The target is a LytTR family DNA-binding domain-containing protein from Lactobacillaceae.

Target sequence: MAEKQNEAAAYHRENLFSYKIGPRFFSLPLKEVVYLYTEKENPGHINLLAVTRKVTFPGNLNALEAQYPMLFRCDKSYLVNLSNIANYDSKTRSLSFIDGSEAKVSFRKSRELVAKLKQMM

Starting nanobody, numbered sequentially along the chain: QVQLQESGGGLVQAGGSLRLSCAASGTTVSINPSGWYRQAPGKEREFVAAIYKDGSTLYADSVKGRFTISRDNAKNTVYLQMNSLKPEDTAVYYCAVVVMSRGDNLFGMYWGQGTQVTVSS

Every structure and outcome here came from computer predictions and comparisons between them, with nothing measured.

## Variant 1: Phe107Val

We begin with the starting nanobody as our baseline. Phe107Val shortened a CDR3 side chain that rested on the target's Ile85 and Leu117. The variant ranked far lower, and the prediction could no longer place the binder reliably. Valine is hydrophobic too, but it probably lacked the reach to cover that patch.

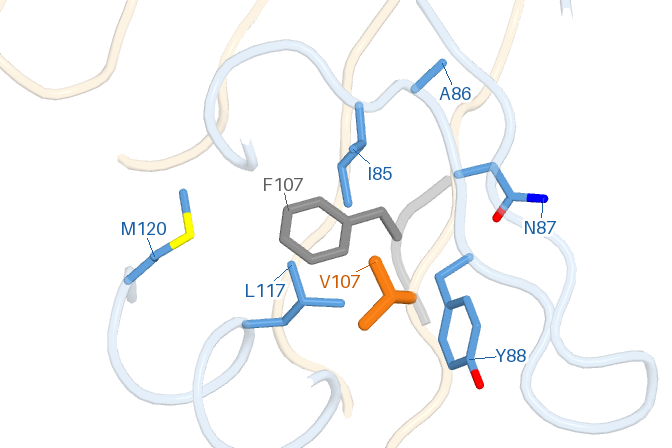
Phe107Val, with the old side chain in gray, the new in orange, and target residues including Ile85 and Leu117 in blue. Each close-up shows one of several predicted models, with close polar atoms joined by dashes; some don't hold up in repeat predictions, and the text doesn't count them.

## Variant 2: Ser101Leu

Also in CDR3, Ser101Leu enlarged a residue that only grazed the target's Met121. The ranking hardly moved, so the serine stayed. Leucine found no consistent partner on the target, which suggests that the added hydrophobic surface had nothing to bury itself against.

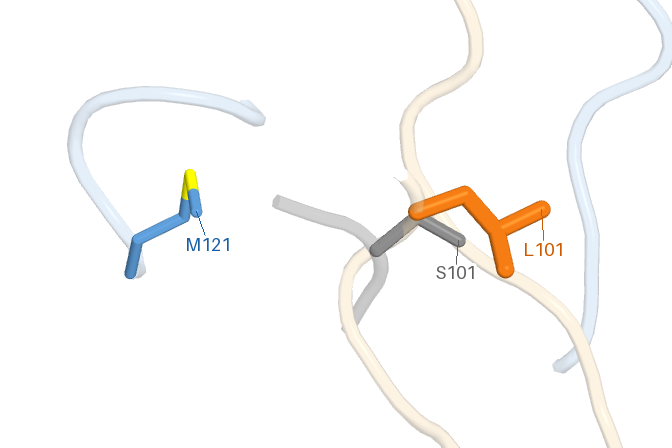
Ser101Leu beside the target's Met121.

## Variant 3: Tyr52Leu

Over in CDR2, Tyr52Leu replaced a tyrosine that was hydrogen-bonded to the target's Asn84. The modelled interface deteriorated sharply, leaving no trustworthy arrangement to inspect. A leucine side chain cannot form hydrogen bonds, which is a likely cause, though losing the ring may also have mattered.

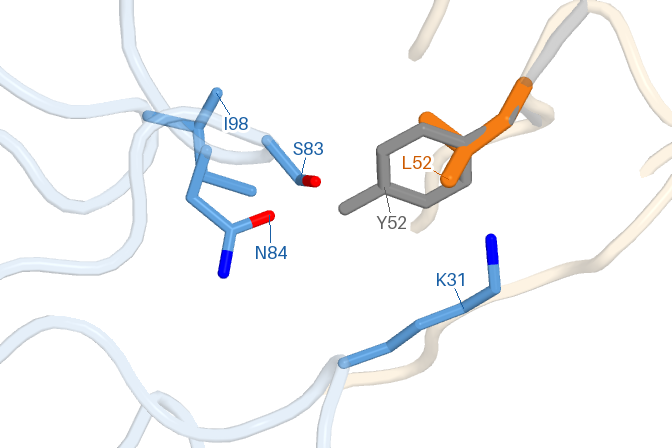
Tyr52Leu laid onto the baseline's pose, near the target's Lys31, Ser83, Asn84 and Ile98.

## Variant 4: Asn105Glu

Asn105Glu put a longer, negatively charged side chain at a CDR3 position that brushed the target's Tyr88. This replacement was expected to hurt badly, and the binder's placement became uncertain. So faint an original contact does not explain the size of the loss.

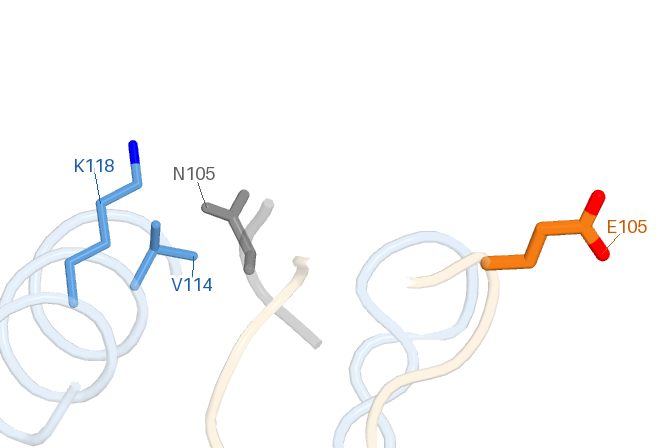
Asn105Glu superimposed on the baseline's pose, with the target's Val114 and Lys118.

## Variant 5: Leu106Phe

Next door, the binder's Leu106 lay against the target's Tyr88, and Leu106Phe made it aromatic. The variant ranked lower than the baseline, with no dependable binding geometry. Aromatic rings can pack well together, but they need room and a suitable angle, which phenylalanine may not have had here.

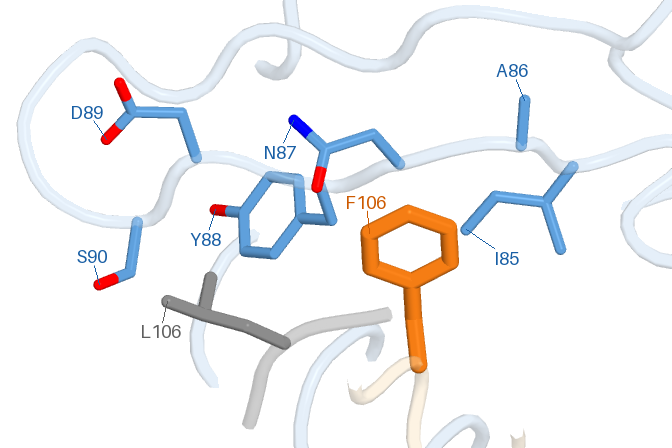
Leu106Phe laid onto the baseline's pose, along target residues Ile85 to Ser90.

## Variant 6: Leu106Ile

Leu106Ile exchanged that same leucine, against the target's Tyr88, for its isomer. The modelled interface deteriorated severely, and no convincing complex emerged. Isoleucine branches closer to the backbone, so together with the phenylalanine result, this suggests that the position depended on leucine's particular shape.

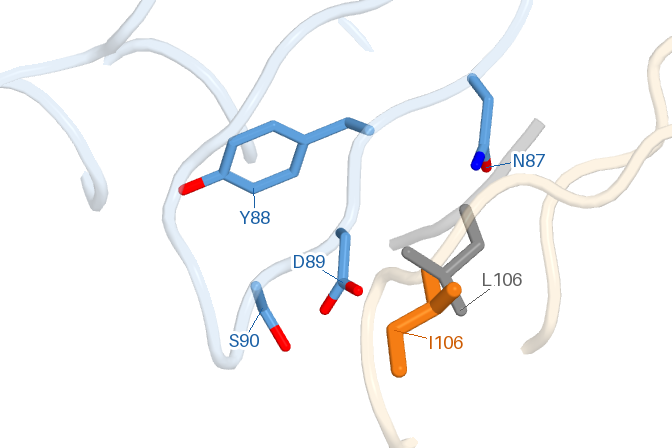
Leu106Ile with the target's Asn87, Tyr88, Asp89 and Ser90.

## Variant 7: Met109Leu

Further along CDR3, Met109 sat against the target's Ala86. Met109Leu kept the position hydrophobic while adding a branch. It ranked far lower, and the prediction did not settle on a binding mode. Perhaps a forked side chain could not fit where the slender methionine had.

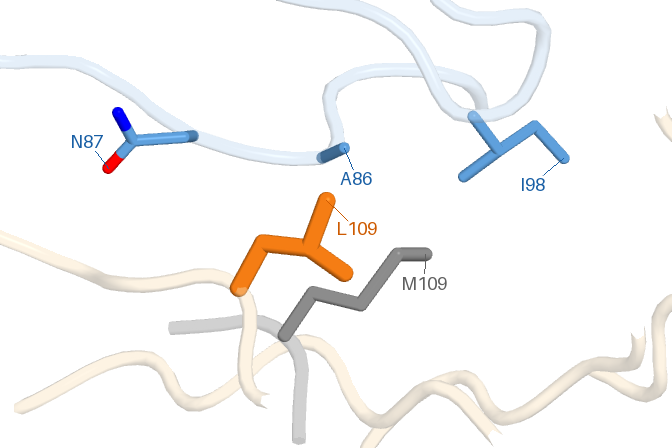
Met109Leu near the target's Ala86, Asn87 and Ile98.

## Variant 8: Met109Arg

Met109Arg brought a long, positively charged side chain to the same contact with the target's Ala86. The replacement was expected to hurt a great deal. With the docking too uncertain to read, we can only infer that the charge or the bulky tip was hard to accommodate.

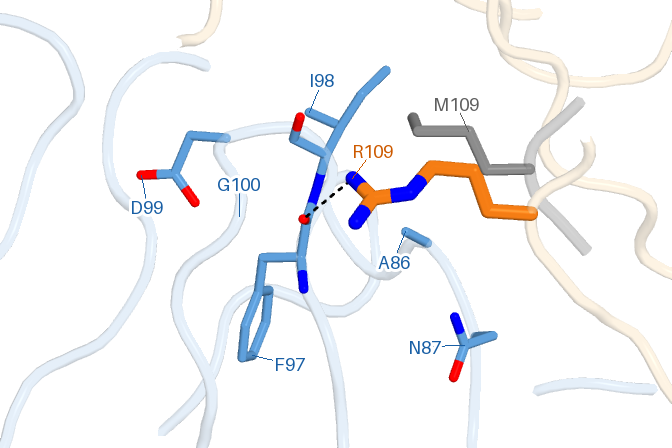
Met109Arg with target residues including Ala86, Ile98 and Asp99.

## Variant 9: Met109Gln

Met109Gln swapped the methionine on the target's Ala86 for a neutral, polar residue of similar length. The modelled interface improved, and this variant became the baseline.

Gln109 kept the packing on Ala86, and the two residues now shared a hydrogen bond between their backbones. Notice that the new bond did not use glutamine's side chain. A plausible reading is that glutamine, without leucine's early fork or arginine's charge and size, let the main chain settle against the target's strand.

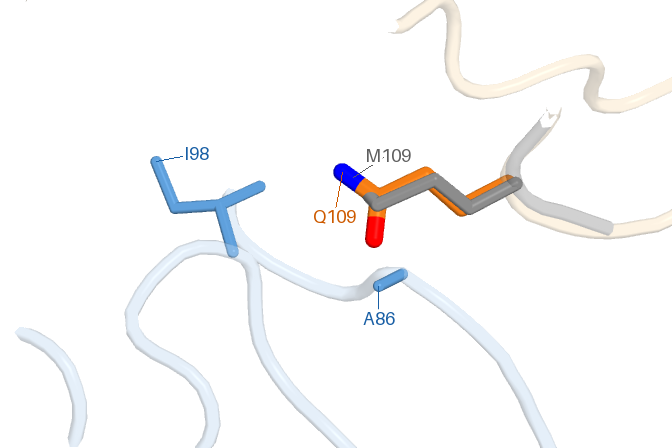
Met109Gln beside the target's Ala86 and Ile98.

## Variant 10: Gly108Lys

With Gln109 in place, Gly108Lys added a long, charged side chain where CDR3 skimmed the target's Ala86 and Asn87. The variant ranked higher and was carried forward as the baseline.

Lys108 itself still made only glancing contact with those residues. What changed was its neighbour, Phe107, which gained a main-chain hydrogen bond with the backbone of the target's Tyr88. Glycine is unusually flexible, so replacing it may have steadied the loop in a shape suited to strand pairing.

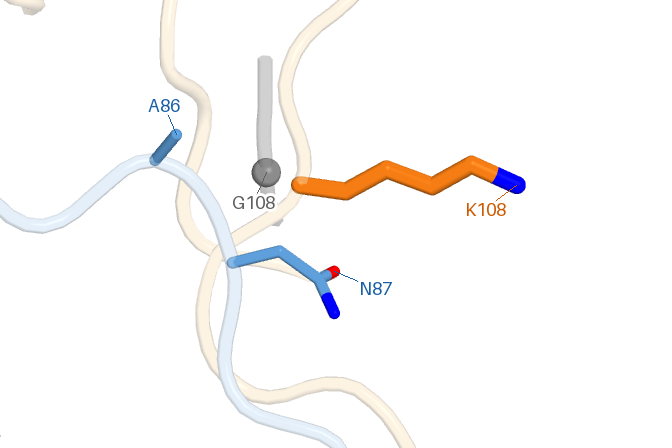
Gly108Lys beside the target's Ala86 and Asn87.

## Variant 11: Phe107Trp

Phe107Trp enlarged the ring of a binder residue that now combined packing on the target's Ile85 and Leu117 with that backbone bond to Tyr88. The modelled interface was essentially unchanged, and phenylalanine was retained. Tryptophan preserved the bond and the Leu117 contact, though not the packing on Ile85. Set beside valine, it suggests that the site needed a large side chain and accepted either ring.

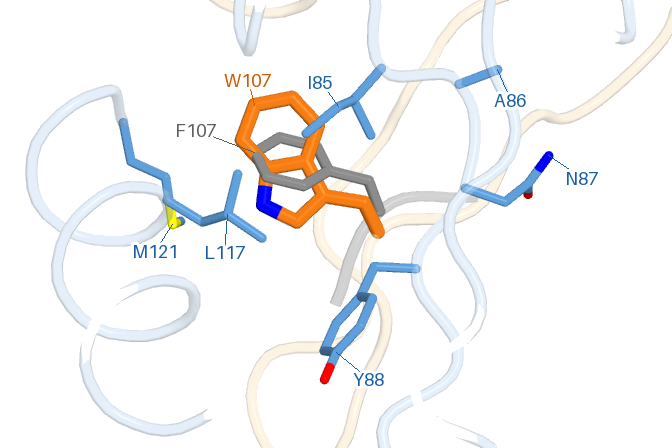
Phe107Trp among target residues including Ile85, Tyr88 and Leu117.

## Variant 12: Val98Leu

Near the start of CDR3, Val98Leu lengthened a side chain nestled against the target's Ala86. The variant ranked far below the baseline and could not be positioned with confidence. Since the binder's Gln109 also leaned on that alanine, there was probably little room for an extra carbon.

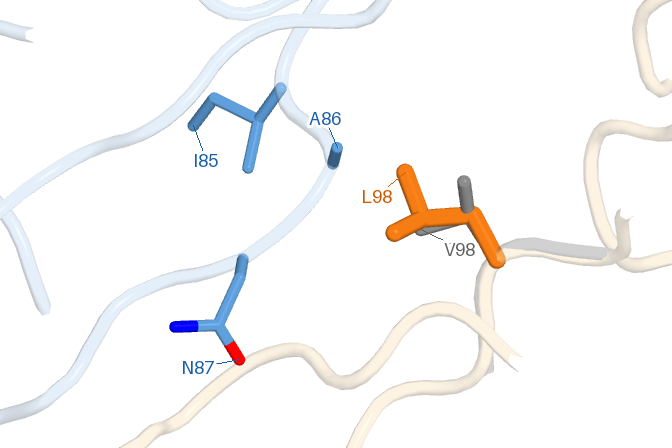
Val98Leu laid onto the baseline's pose, with the target's Ile85, Ala86 and Asn87.

## Variant 13: Leu58Gln

Back in CDR2, Leu58Gln made a polar residue of the leucine that touched the target's Lys31, Glu32 and Val51. The modelled interface deteriorated greatly, with no reliable complex to examine. Remember that lysine and glutamate have hydrocarbon stems. Together with the valine, these likely offered a nonpolar surface that suited leucine better than an amide.

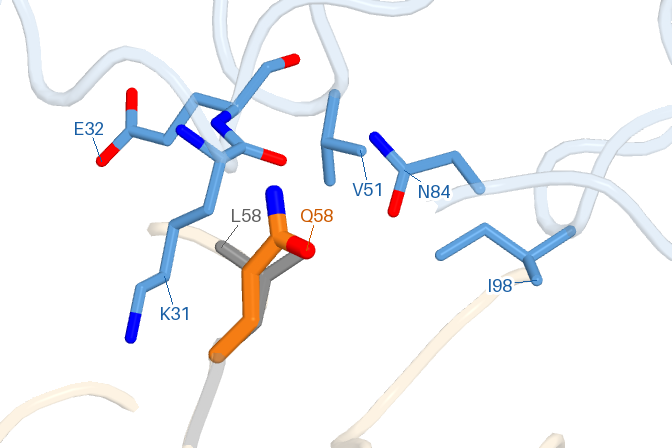
Leu58Gln superimposed on the baseline's pose, near target residues including Lys31, Glu32 and Val51.

## Variant 14: Asn105Asp

In this baseline, the binder's Asn105 lightly contacted the target's Asn87, Tyr88 and Asp89. Asn105Asp added a negative charge with almost no change of shape. It was expected to neither help nor hurt, and was not kept.

Asp105 lay close to the like-charged Asp89, apparently at little net cost. Glutamate's earlier loss may therefore have owed more to length than to charge alone, although the two were tried on different baselines.

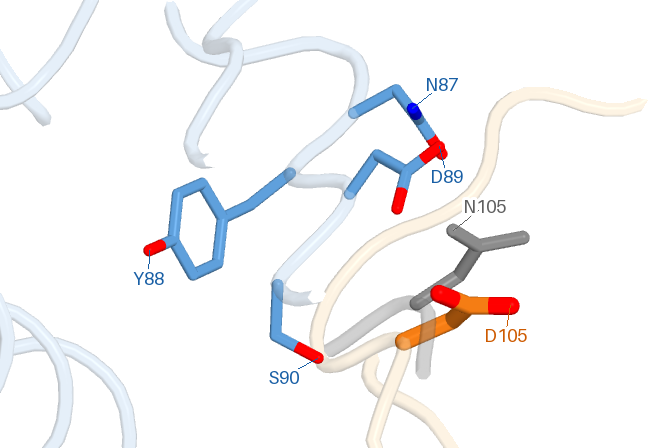
Asn105Asp with the target's Asn87, Tyr88, Asp89 and Ser90.

## Variant 15: Tyr52Val

Tyr52Val put a small, branched residue in place of the CDR2 tyrosine bonded to the target's Asn84. It ranked far lower, and its position on the target was left in doubt. Like leucine, valine lacks both ring and hydroxyl, so hydrophobic character alone seemed insufficient here.

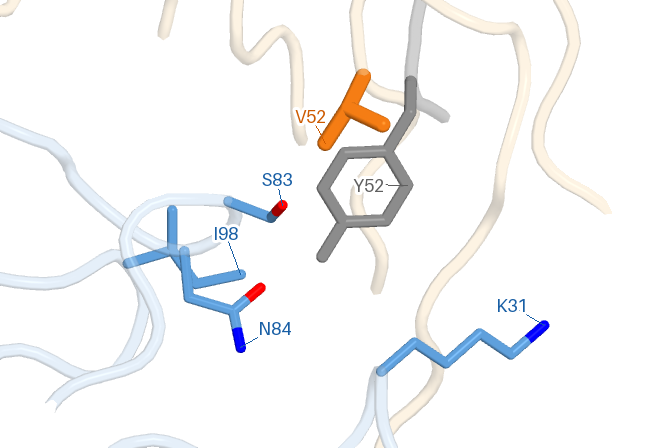
Tyr52Val near the target's Lys31, Ser83, Asn84 and Ile98.

## Variant 16: Ser56Thr

Ser56Thr added a methyl group to a CDR2 residue that by now only just reached the target's Lys31. The variant ranked about level with the baseline, which kept its serine. Threonine did pack against Lys31, but a small contact with a flexible lysine was probably worth little.

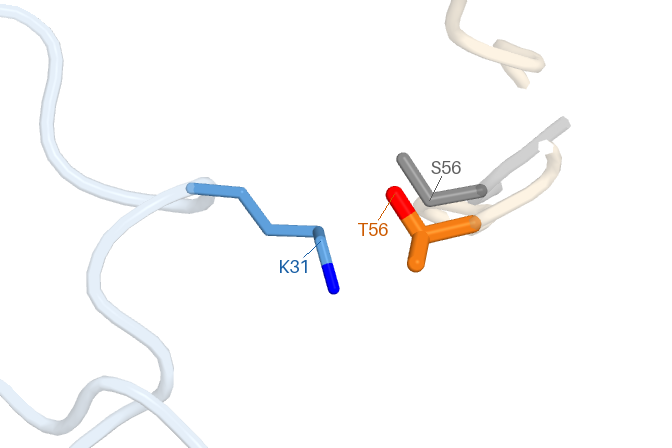
Ser56Thr beside the target's Lys31.

## Variant 17: Asp104Gly

In CDR3, Asp104 was hydrogen-bonded through its backbone to the target's Ser90, and it both packed against and formed a salt bridge with the target's Lys91. Asp104Gly removed its side chain. The modelled interface improved, making this the new baseline.

The loop's contacts rearranged. Gly104 only brushed the target's Tyr88, Val114, Leu117 and Lys118, while the binder's Asn105 took over the backbone bonding to Ser90 and packed against Val114. The binder's Leu106 gave up contacts it had acquired with Val114 and Leu117. Glycine may have allowed a turn that was worth more than the exposed salt bridge.

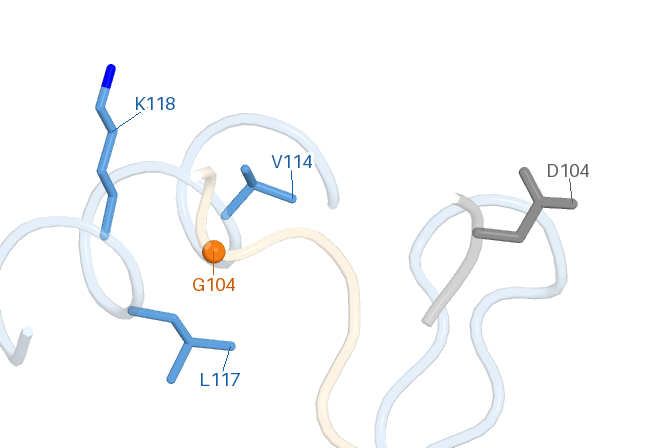
Asp104Gly, with the previous binder laid onto the new pose, near the target's Val114, Leu117 and Lys118.

## What this target wants from a binder

The best design carried Met109Gln, Gly108Lys and Asp104Gly. It ranked far higher than the starting nanobody, and its interface was predicted with confidence.

Final sequence: QVQLQESGGGLVQAGGSLRLSCAASGTTVSINPSGWYRQAPGKEREFVAAIYKDGSTLYADSVKGRFTISRDNAKNTVYLQMNSLKPEDTAVYYCAVVVMSRGGNLFKQYWGQGTQVTVSS

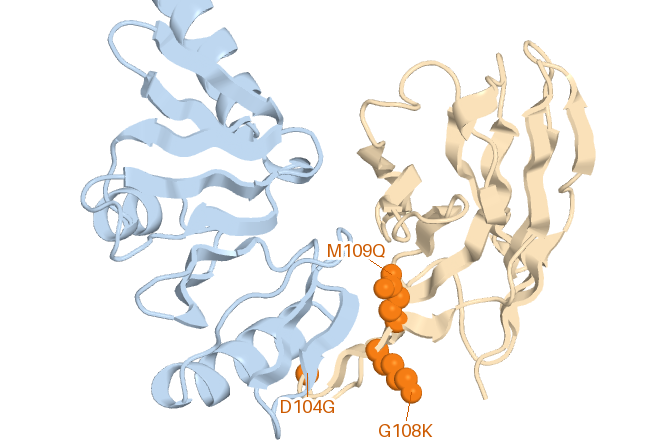
The whole final complex, with the target in pale blue, the binder in pale orange and the side chains that differ from the start as orange spheres.

So what should you take away? The predictions favored a CDR3 whose backbone paired with the target from Ala86 to Ser90: binder Gln109 with Ala86, Phe107 with Tyr88, and Asn105 with Ser90. Glycine at binder position 104 and lysine at 108 seemed to support that pairing through loop shape.

Among the binder's side chains, they favored a large aromatic at 107, leucine at 106, compact valine at 98 and slender, neutral glutamine at 109. In CDR2, they preferred tyrosine at 52 for the target's Asn84 and leucine at 58 for its Glu32 and Val51.

Other modelled contacts were never varied. The binder's Tyr37 and Phe47 covered the target's Ile98, its Asp61 and Met100 met the target's Thr52 and Met121 respectively, and its Lys64 formed a salt bridge with the target's Glu32.

The predictions argued against valine at binder position 107, aliphatic residues at 52, glutamine at 58, glutamate at 105, phenylalanine at 106 and arginine at 109. Even the conservative-looking Val98Leu, Leu106Ile and Met109Leu were expected to hurt badly, so along this strand, shape appeared to matter as much as hydrophobicity.